Biochemist: The target is DNA ligase (ATP) from Mycolicibacterium: MRATTEAVIVGAFAGHRGEVGTLVLAAHDEAGQLVLLGQVGTGFSGAERRRLATLLAGTEVSAPPVAVGASMSGVQWFKPRYVGEVAYREYHAGKGLRHASWKGLRSEPASGVCLPRDAGAAPG

The starting antibody Fv, numbered sequentially along each chain, is: VH: QVQLQQSGPELVRPGASVKISCKASGYTFTKYGMNWVKQRPGQGLEWIGWIAAYSDDTKYNEKFKGKATLTVDKSSSTAFMQLSSLTSEDSAVYFCATRLPDGRNYWGQGTTVTVSS VL: DIVMTQAAFSNPVTLGTSASISCRSSKSLDDSNYPTSLYWYLQRPGQSPQLLIYRISNRASGVPDRFSGSGSGTDFALRISRVEAEDVGVYYCGQIFRMSLTFGTGTKLELK

Computed backbone of the complex, before any changes:
Amino acid sequence: MRATTEAVIVGAFAGHRGEVGTLVLAAHDEAGQLVLLGQVGTGFSGAERRRLATLLAGTEVSAPPVAVGASMSGVQWFKPRYVGEVAYREYHAGKGLRHASWKGLRSEPASGVCLPRDAGAAPG
Amino acid sequence: QVQLQQSGPELVRPGASVKISCKASGYTFTKYGMNWVKQRPGQGLEWIGWIAAYSDDTKYNEKFKGKATLTVDKSSSTAFMQLSSLTSEDSAVYFCATRLPDGRNYWGQGTTVTVSS
Amino acid sequence: DIVMTQAAFSNPVTLGTSASISCRSSKSLDDSNYPTSLYWYLQRPGQSPQLLIYRISNRASGVPDRFSGSGSGTDFALRISRVEAEDVGVYYCGQIFRMSLTFGTGTKLELK
């Protein structure tokens, strides 16, 4: 019923001590640009959030690797290296993933992660 | 205003290496990737590979693994391709190309590499 | 790996008439979760390639409306209404999958 997509981790909000909060996700558009895909805040165990915090700590960067709006304050940005999978209801270009749920890390290279079908494009 | 300016023609000997450049202007270089394409005289287009300017991640056509090495210099907005162990099969025109949003697509003018003994 | 096949030559066309160029992939390009990234390029004599069509049927910036693309599965076509002299050149389809680009073999458009 729900679609899944691979997603590149590019940022995280702070969580509990030693944990990541909500992840900020990206994928490549057809121009090969890494763009904002959405956010995912559910589907993690506490242990998973701690593991992700440790894993991502070595890849911190000061500037976002994707274009973001002004409302993205409070995000720690990371090099676009690690890939996970998320379940979601719909993807809308410019708005992001709806009802995203984390499904775990994947070994796929970040370079192969592409935007899923835009539900707002053409009917049917 | 978007422009990809490639380095000039190269005449090189078999067994040597060559590094050609592609300087980008008119867009945010670090947001996008750069493709490289080979075209031998009178022949079609072959995709060599792609490099993400934002992360240095690469993807290569299997045919060109070990032959081509793609790099970028973010500070100069320049992409590079090094070709190693040159043979006559490497004599070709090489293009850099980038895809931008909304159907924009830009190609460099091409760099001719001639491998002769 | 996906192979994109084109006939080497189109049927010669008279200026002002229509031309059609076909592209066939070795595997279906349809995917339930991801859009089909099928492109068309023109390389005029002595020039770099230029993008004409992206995502099967969308014209690139500055491309006249006499160019149109269509197709699905393994079969794709570029149509040119009212062919003009500057349309002479080699037409390539191209497919992008996980950032890998595969070009078709190229079709030369010739005038009668």
């Amino acid at each position: 019923m729900r679609a899944t997509t691979e997603a590149v981790i590019v940022g995280a909000f702070a969580g509990h001590r030693g944990e990541v909060g909500t992840l900020v996700l990206a994928a490549h558009d057809e121009a090969g640009q890494l763009v904002l895909l959405g956010q995912v805040g559910t589907g993690f165990s506490g242990a998973e959030r701690r593991r992700l915090a440790t894993l991502l700590a070595g890849t911190e960067v000061s500037a976002p690797p994707v274009a973001v709006g002004a409302s993205m304050s409070g995000v720690q940005w990371f090099k676009p290296r690690y890939v996970g999978e998320v379940a979601y209801r719909e993807y809308h270009a410019g708005k992001g993933l709806r009802h995203a749920s984390w499904k775990g890390l994947r070994s796929e290279p970040a370079s192969g992660v592409c935007l899923p079908r835009d539900a707002g494009a053409a009917p049917g | 205003q978007v422009q990809l300016q490639q380095s000039g023609p190269e005449l090189v000997r078999p067994g040597a290496s060559v590094k050609i450049s592609c300087k980008a202007s008119g867009y945010t270089f670090t947001k996008y990737g750069m493709n490289w394409v080979k075209q031998r005289p009178g022949q079609g287009l072959e995709w060599i590979g792609w490099i993400a300017a934002y992360s240095d991640d690469t993807k290569y056509n299997e045919k060109f693994k070990g032959k081509a090495t793609l790099t970028v210099d973010k500070s100069s907005s320049t992409a590079f391709m090094q070709l190693s162990s040159l043979t006559s099969e490497d004599s070709a025109v090489y293009f850099c190309a980038t895809r931008l949003p909304d159907g924009r697509n830009y190609w460099g003018q091409g760099t001719t590499v001639t491998v002769s003994s | 790996d996906i192979v994109m096949t084109q006939a080497a030559f189109s049927n010669p066309v008279t200026l002002g008439t229509s031309a059609s160029i076909s592209c066939r992939s070795s595997k279906s390009l349809d995917d339930s979760n991801y859009p089909t990234s099928l492109y068309w390029y023109l390389q005029r004599p002595g020039q770099s390639p230029q993008l004409l069509i992206y995502r099967i049927s969308n014209r690139a910036s500055g491309v006249p409306d006499r160019f149109s693309g269509s197709g699905s599965g393994t079969d794709f076509a570029l149509r040119i209404s009212r062919v003009e002299a500057e349309d002479v050149g080699v037409y390539y389809c191209g497919q992008i999958f996980r950032m890998s680009l595969t070009f078709g073999t190229g079709t030369k458009l010739e005038l009668k």

Structural biologist: Every structure and binding effect here is computed, not measured.

Biochemist: What happens with heavy G33A plus light N33K and T36I?

Structural biologist: Heavy Gly33 grazes target Gly32, light Asn33 shares a backbone hydrogen bond with target Arg117, and light Thr36 has no steady partner. This candidate comes out ahead in the prediction, so all three swaps are kept. Heavy Ala33 bonds backbone to backbone with target Ala31, while light Lys33 keeps the Arg117 bond and adds one to the backbone of target Thr4. Lysine's reach may help, but no swap is tested alone.

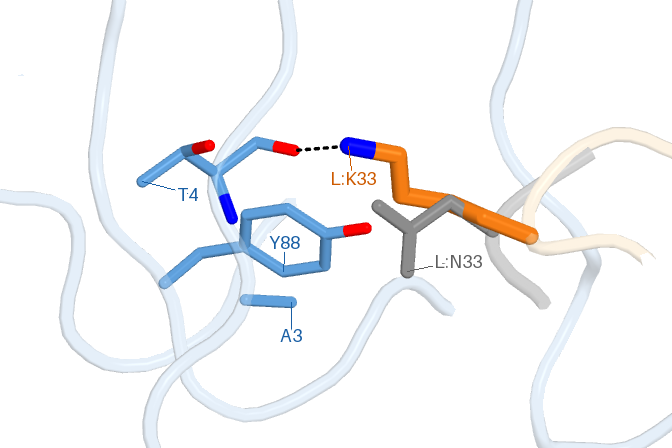
Light N33K with target Ala3, Thr4 and Tyr88, showing the old side chain in gray, the new in orange and the target in blue. Dashes in these pictures mark polar contacts in a single prediction; the text goes by what most predictions agree on, which may be fewer bonds.

Biochemist: What about light S32Y, Y34D and R55Y?

Structural biologist: Light Ser32 hydrogen-bonds through its backbone to target Arg117. Light Tyr34 bonds to target Thr5 and lies against Cys114, Leu115 and Pro116, while light Arg55 forms a salt bridge with target Glu30. The candidate is a far poorer predicted binder and is dropped. No reliable pose emerges, but aspartate plausibly suits that largely nonpolar patch less than a ring does.

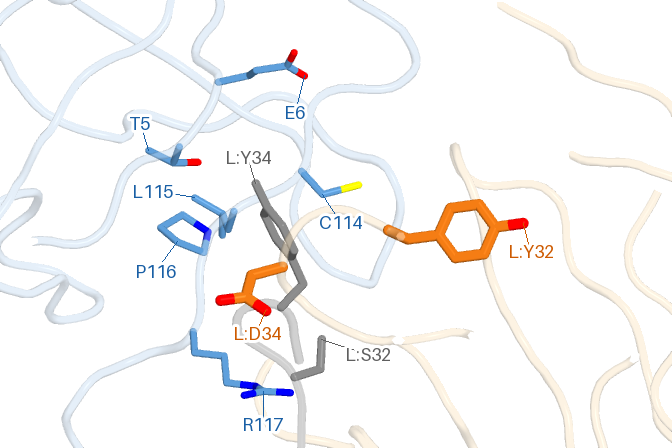
Light Y34D and S32Y with target Thr5, Glu6 and Cys114 through Arg117.

Biochemist: And heavy R99L alone?

Structural biologist: Heavy Arg99 hydrogen-bonds to the backbone of target Glu30. The swap is computed to be unfavorable and is set aside. Leucine only brushes target Ala31, and its side chain cannot donate a hydrogen bond, which probably explains the cost.

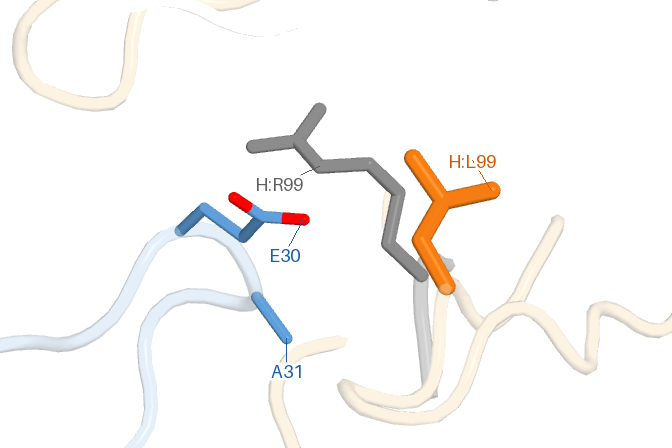
Heavy R99L with target Glu30 and Ala31.

Biochemist: How does heavy A33T fare with light R98W and M99T?

Structural biologist: Heavy Ala33 bonds to target Ala31, light Arg98 pairs with target Glu6 and touches Cys114, and light Met99 rests on target His28. The candidate falls far behind in the prediction. Both threonines find hydrogen bonds to the target backbone, and the tryptophan meets target Gly112, but these may not repay the lost Glu6 salt bridge.

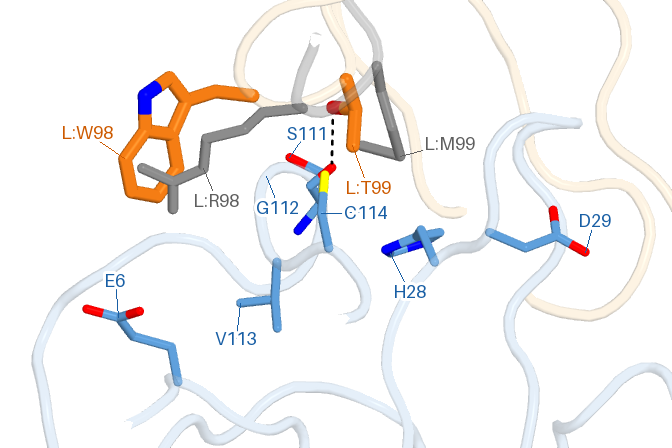
Light M99T and R98W with target Glu6, His28, Asp29 and Ser111 through Cys114.

Biochemist: What about heavy Y32F with light Y39N and R55P?

Structural biologist: Heavy Tyr32 lies against target Gln33, while light Tyr39 and Arg55 hold target Glu30 by a hydrogen bond and a salt bridge. These swaps are predicted to destabilize the complex. Phenylalanine preserves the Gln33 contact, but neither new light residue engages the target, so the likely cost is depriving that carboxylate of its partners.

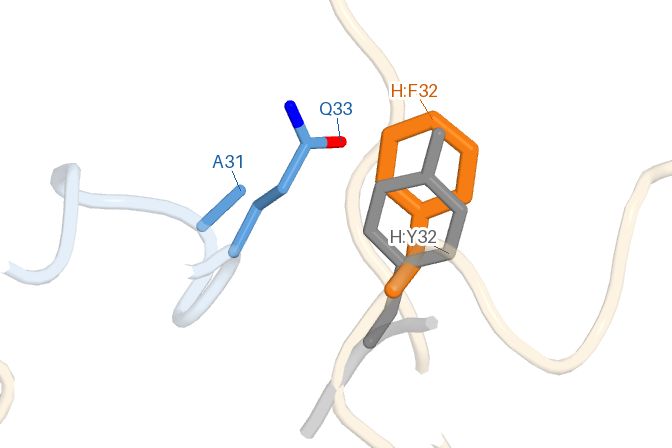
Heavy Y32F with target Ala31 and Gln33.

Biochemist: And heavy A52L and R99L with light F97Y?

Structural biologist: Only heavy Arg99 has a steady contact, its bond to the backbone of target Glu30. This candidate is a better predicted binder and becomes the best design so far. Heavy Leu52 nestles against target His28, Gly32 and Ser111, heavy Leu99 meets target Glu30 and Ala31, and light Tyr97 finds no partner. Since R99L alone is unfavorable, Leu52 filling unused space is a plausible source of the gain, though it is not isolated here.

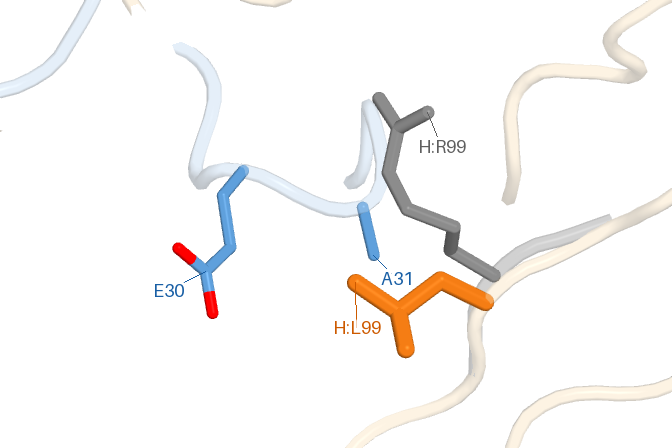
Heavy R99L beside target Glu30 and Ala31.

Biochemist: What do heavy Y54M and light Y34L and M99S do?

Structural biologist: Heavy Tyr54 hydrogen-bonds to target His28, light Tyr34 bonds to target Thr5 and covers Cys114 through Pro116, and light Met99 touches target His28, Gly32 and Cys114. The combination is computed to be strongly unfavorable. It yields no trustworthy pose, so I can only suspect that too much packing and hydrogen bonding disappears at once.

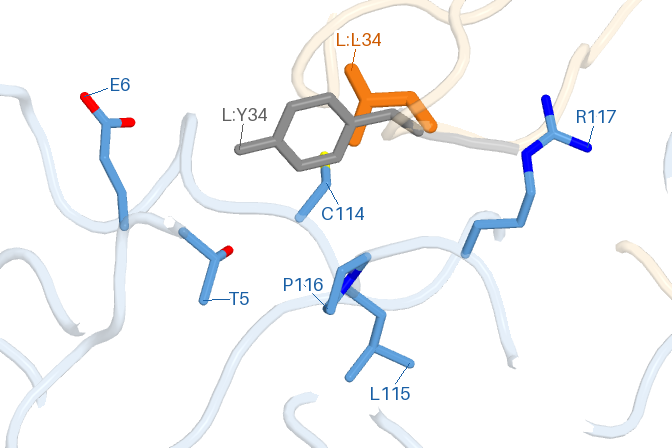
Light Y34L with target Thr5, Glu6 and Cys114 through Arg117.

Biochemist: How about heavy L52N?

Structural biologist: Heavy Leu52 sits against target His28, Gly32 and Ser111. The swap comes out behind in the prediction. Asparagine bonds to the backbone of target Gly32 but gives up the packing, and heavy Tyr54 loses its bond to target His28. With side chains of similar size, this suggests the site prefers a nonpolar one.

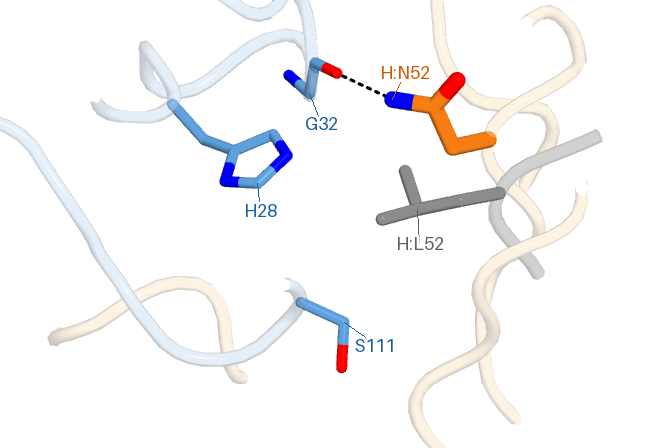
Heavy L52N with target His28, Gly32 and Ser111.

Biochemist: And heavy N105E?

Structural biologist: Heavy Asn105 makes no lasting contact with the target. The swap is predicted to stabilize the complex and joins the best design so far. Glutamate makes no steady contact either. Light Pro35 gains packing against target Arg117, but the contacts do not really explain the improvement.

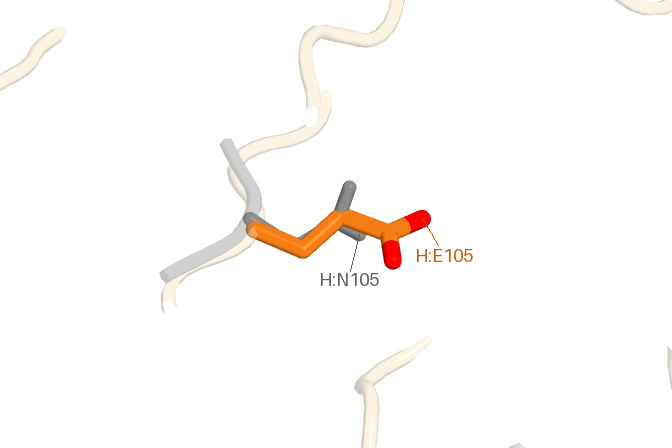
Heavy N105E, with no target residue near enough to draw.

Biochemist: What about light L101I?

Structural biologist: Light Leu101 has no steady target partner. The candidate comes out about level in the prediction, so leucine stays. Isoleucine is equally unengaged, as might be expected of a conservative swap away from the target, although light Leu29 loses its packing against target Gly124.

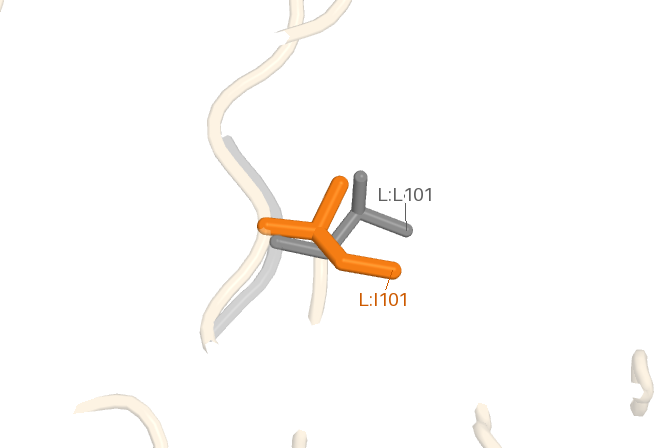
Light L101I, with no target residue near enough to draw.

Biochemist: How does heavy D57S fare with light R55N and I56F?

Structural biologist: Heavy Asp57 touches target Ser111, light Arg55 pairs with target Glu30, and light Ile56 rests against target Gly124. This is a much poorer predicted binder. With no dependable pose, the lost charge pair and crowding by phenylalanine remain only possible causes.

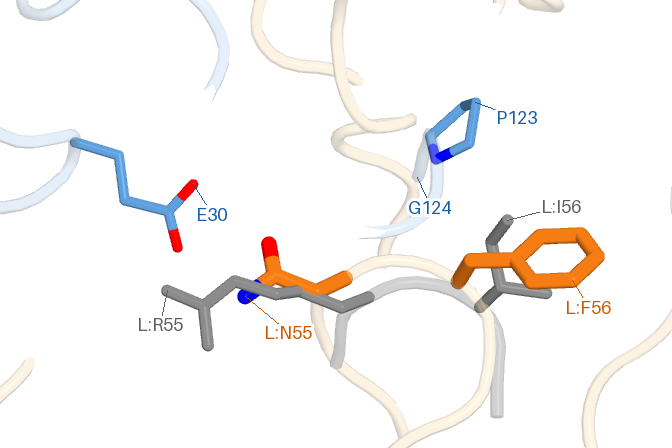
Light R55N and I56F, laid onto the earlier design's pose, with target Glu30, Pro123 and Gly124.

Biochemist: And heavy Y54K and D57N with light D30L?

Structural biologist: Heavy Tyr54 bonds to target His28 and leans on Pro80, heavy Asp57 touches target Ser111, and light Asp30 skims target Pro123. The swaps are predicted to destabilize the complex greatly. The asparagine keeps the Ser111 contact and the new leucine settles against Pro123, but lysine merely grazes target Pro65. Heavy Leu52 also loses target His28 and Ser111, suggesting that the tyrosine supports neighboring contacts.

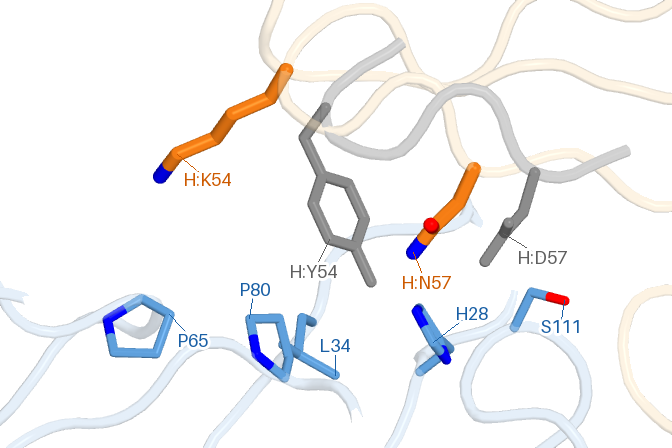
Heavy Y54K and D57N with target His28, Leu34, Pro65, Pro80 and Ser111.

Biochemist: What happens with heavy A33F and Y54V plus light L29T?

Structural biologist: Heavy Ala33 bonds to target Ala31, heavy Tyr54 engages target His28 and Pro80, and light Leu29 touches target Gly124. The candidate comes out far behind in the prediction. Phenylalanine spreads over target Glu30 through Gly32, and the threonine's backbone bonds to target Arg117. However, valine finds no partner and heavy Leu52 loses its packing. Either the missing tyrosine or the bulky new ring could be responsible.

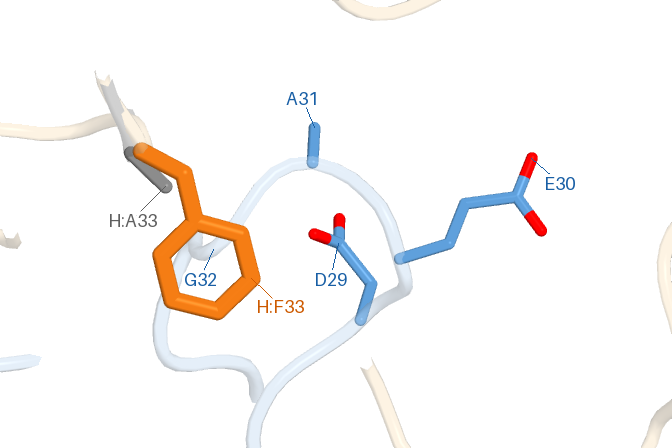
Heavy A33F with target Asp29, Glu30, Ala31 and Gly32.

Biochemist: How about heavy L99F with light S37N and I96V?

Structural biologist: Heavy Leu99 lies against target Glu30 and Ala31, while light Ser37 hydrogen-bonds to that glutamate and light Ile96 brushes it. The set is computed to be unfavorable. Asparagine keeps the bond, but phenylalanine scarcely reaches Ala31 and valine loses touch. A looser fit around this target loop may be the reason.

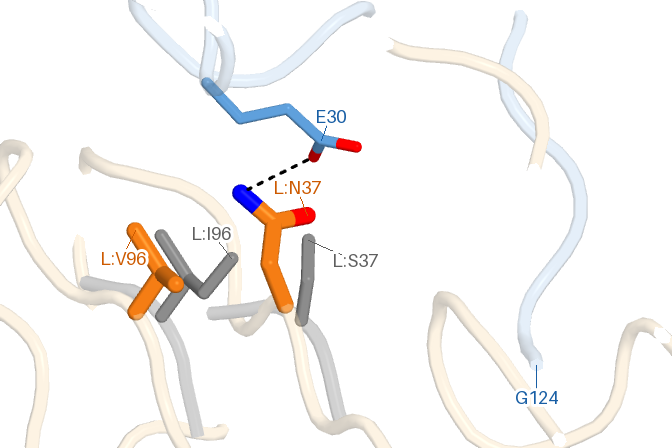
Light S37N and I96V with target Glu30 and Gly124.

Biochemist: And heavy K31N and Y54S with light L29V?

Structural biologist: Heavy Lys31 skims target Gly32 and Gln33, heavy Tyr54 engages target His28 and Pro80, and light Leu29 meets target Gly124. The result is a far poorer predicted binder. Serine has no steady contact, and the other new residues make only glancing ones. Heavy Leu52 loses target His28, and light Tyr34 its bond to target Thr5. Removing heavy Tyr54 is again a likely contributor.

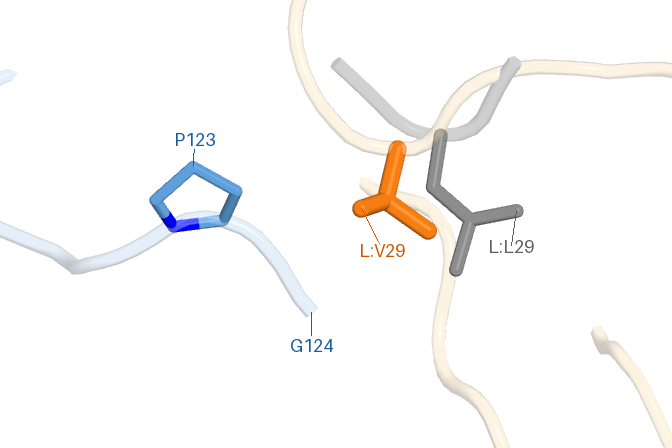
Light L29V with target Pro123 and Gly124.

Biochemist: What does heavy P101S do?

Structural biologist: Heavy Pro101 has no stable target contact. Predicted binding is essentially unchanged, so proline stays. Serine hydrogen-bonds to target Asp29 and Gln33, and heavy Tyr32 also bonds to that glutamine. The cost of shedding water or losing proline's rigidity may cancel those gains.

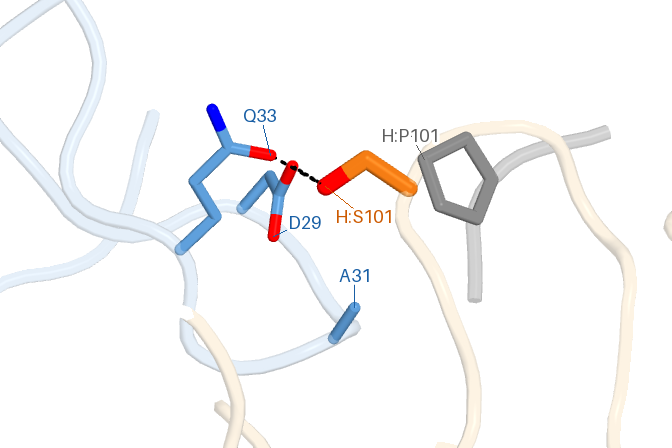
Heavy P101S with target Asp29, Ala31 and Gln33.

Biochemist: And heavy L52Q and D57G with light Y39F?

Structural biologist: Heavy Leu52 contacts target His28, Gly32 and Ser111, heavy Asp57 touches that same serine, and light Tyr39 bonds to target Glu30. The candidate comes out behind in the prediction. Glutamine hydrogen-bonds to His28 and the Ser111 backbone, but glycine hardly makes contact and phenylalanine lacks the hydroxyl for Glu30. The new bonds apparently fail to offset the losses.

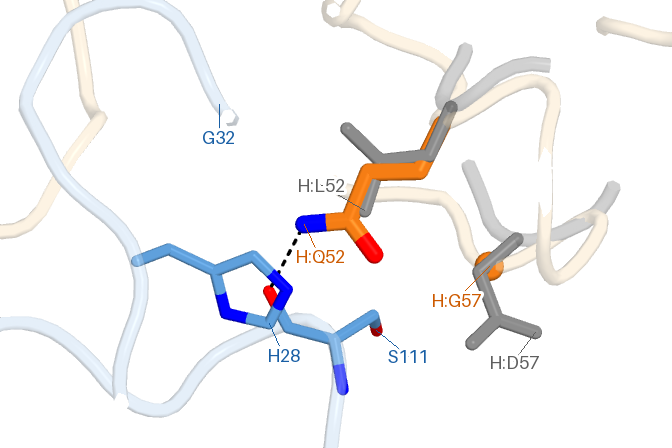
Heavy L52Q and D57G with target His28, Gly32 and Ser111.

Biochemist: Which design is best overall?

Structural biologist: It carries heavy G33A, A52L, R99L and N105E with light N33K, T36I and F97Y. It is a far better predicted binder than the start, with a confidently modelled interface.

Its sequence is: VH: QVQLQQSGPELVRPGASVKISCKASGYTFTKYAMNWVKQRPGQGLEWIGWILAYSDDTKYNEKFKGKATLTVDKSSSTAFMQLSSLTSEDSAVYFCATLLPDGREYWGQGTTVTVSS VL: DIVMTQAAFSNPVTLGTSASISCRSSKSLDDSKYPISLYWYLQRPGQSPQLLIYRISNRASGVPDRFSGSGSGTDFALRISRVEAEDVGVYYCGQIYRMSLTFGTGTKLELK

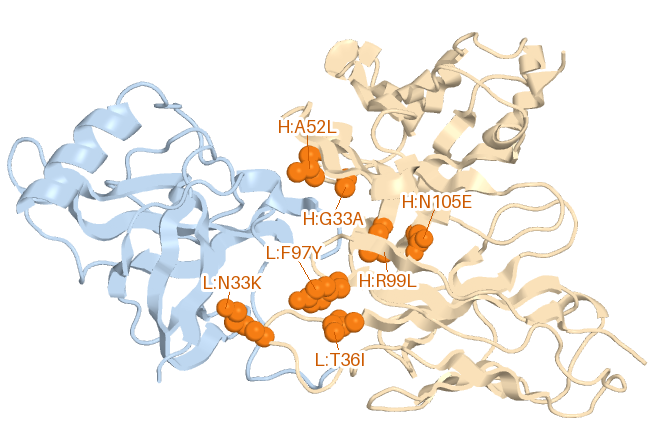
The whole final complex, with the target pale blue, the binder pale orange and side chains that differ from the start as orange spheres.

Biochemist: So what does this target want from a binder?

Structural biologist: Around target His28, the predictions favor nonpolar packing from heavy Leu52 and light Met99, plus the ring and hydroxyl of heavy Tyr54. For target Glu30, they favor the positive charge of light Arg55 and the hydrogen-bond donors light Ser37 and Tyr39, with heavy Leu99 alongside and a small heavy Ala33 bonding to target Ala31. Light Tyr34 supplies a ring for target Cys114 through Pro116 and a bond to Thr5, while light Lys33 links the backbones of target Thr4 and Arg117.

The predictions argue against replacing heavy Tyr54 or light Tyr34, removing the charge of light Arg55 or Arg98, or making heavy position 52 polar, though most of that evidence comes from combined swaps. Extra hydrogen bonds alone do not reliably improve predicted binding, especially when they cost existing packing.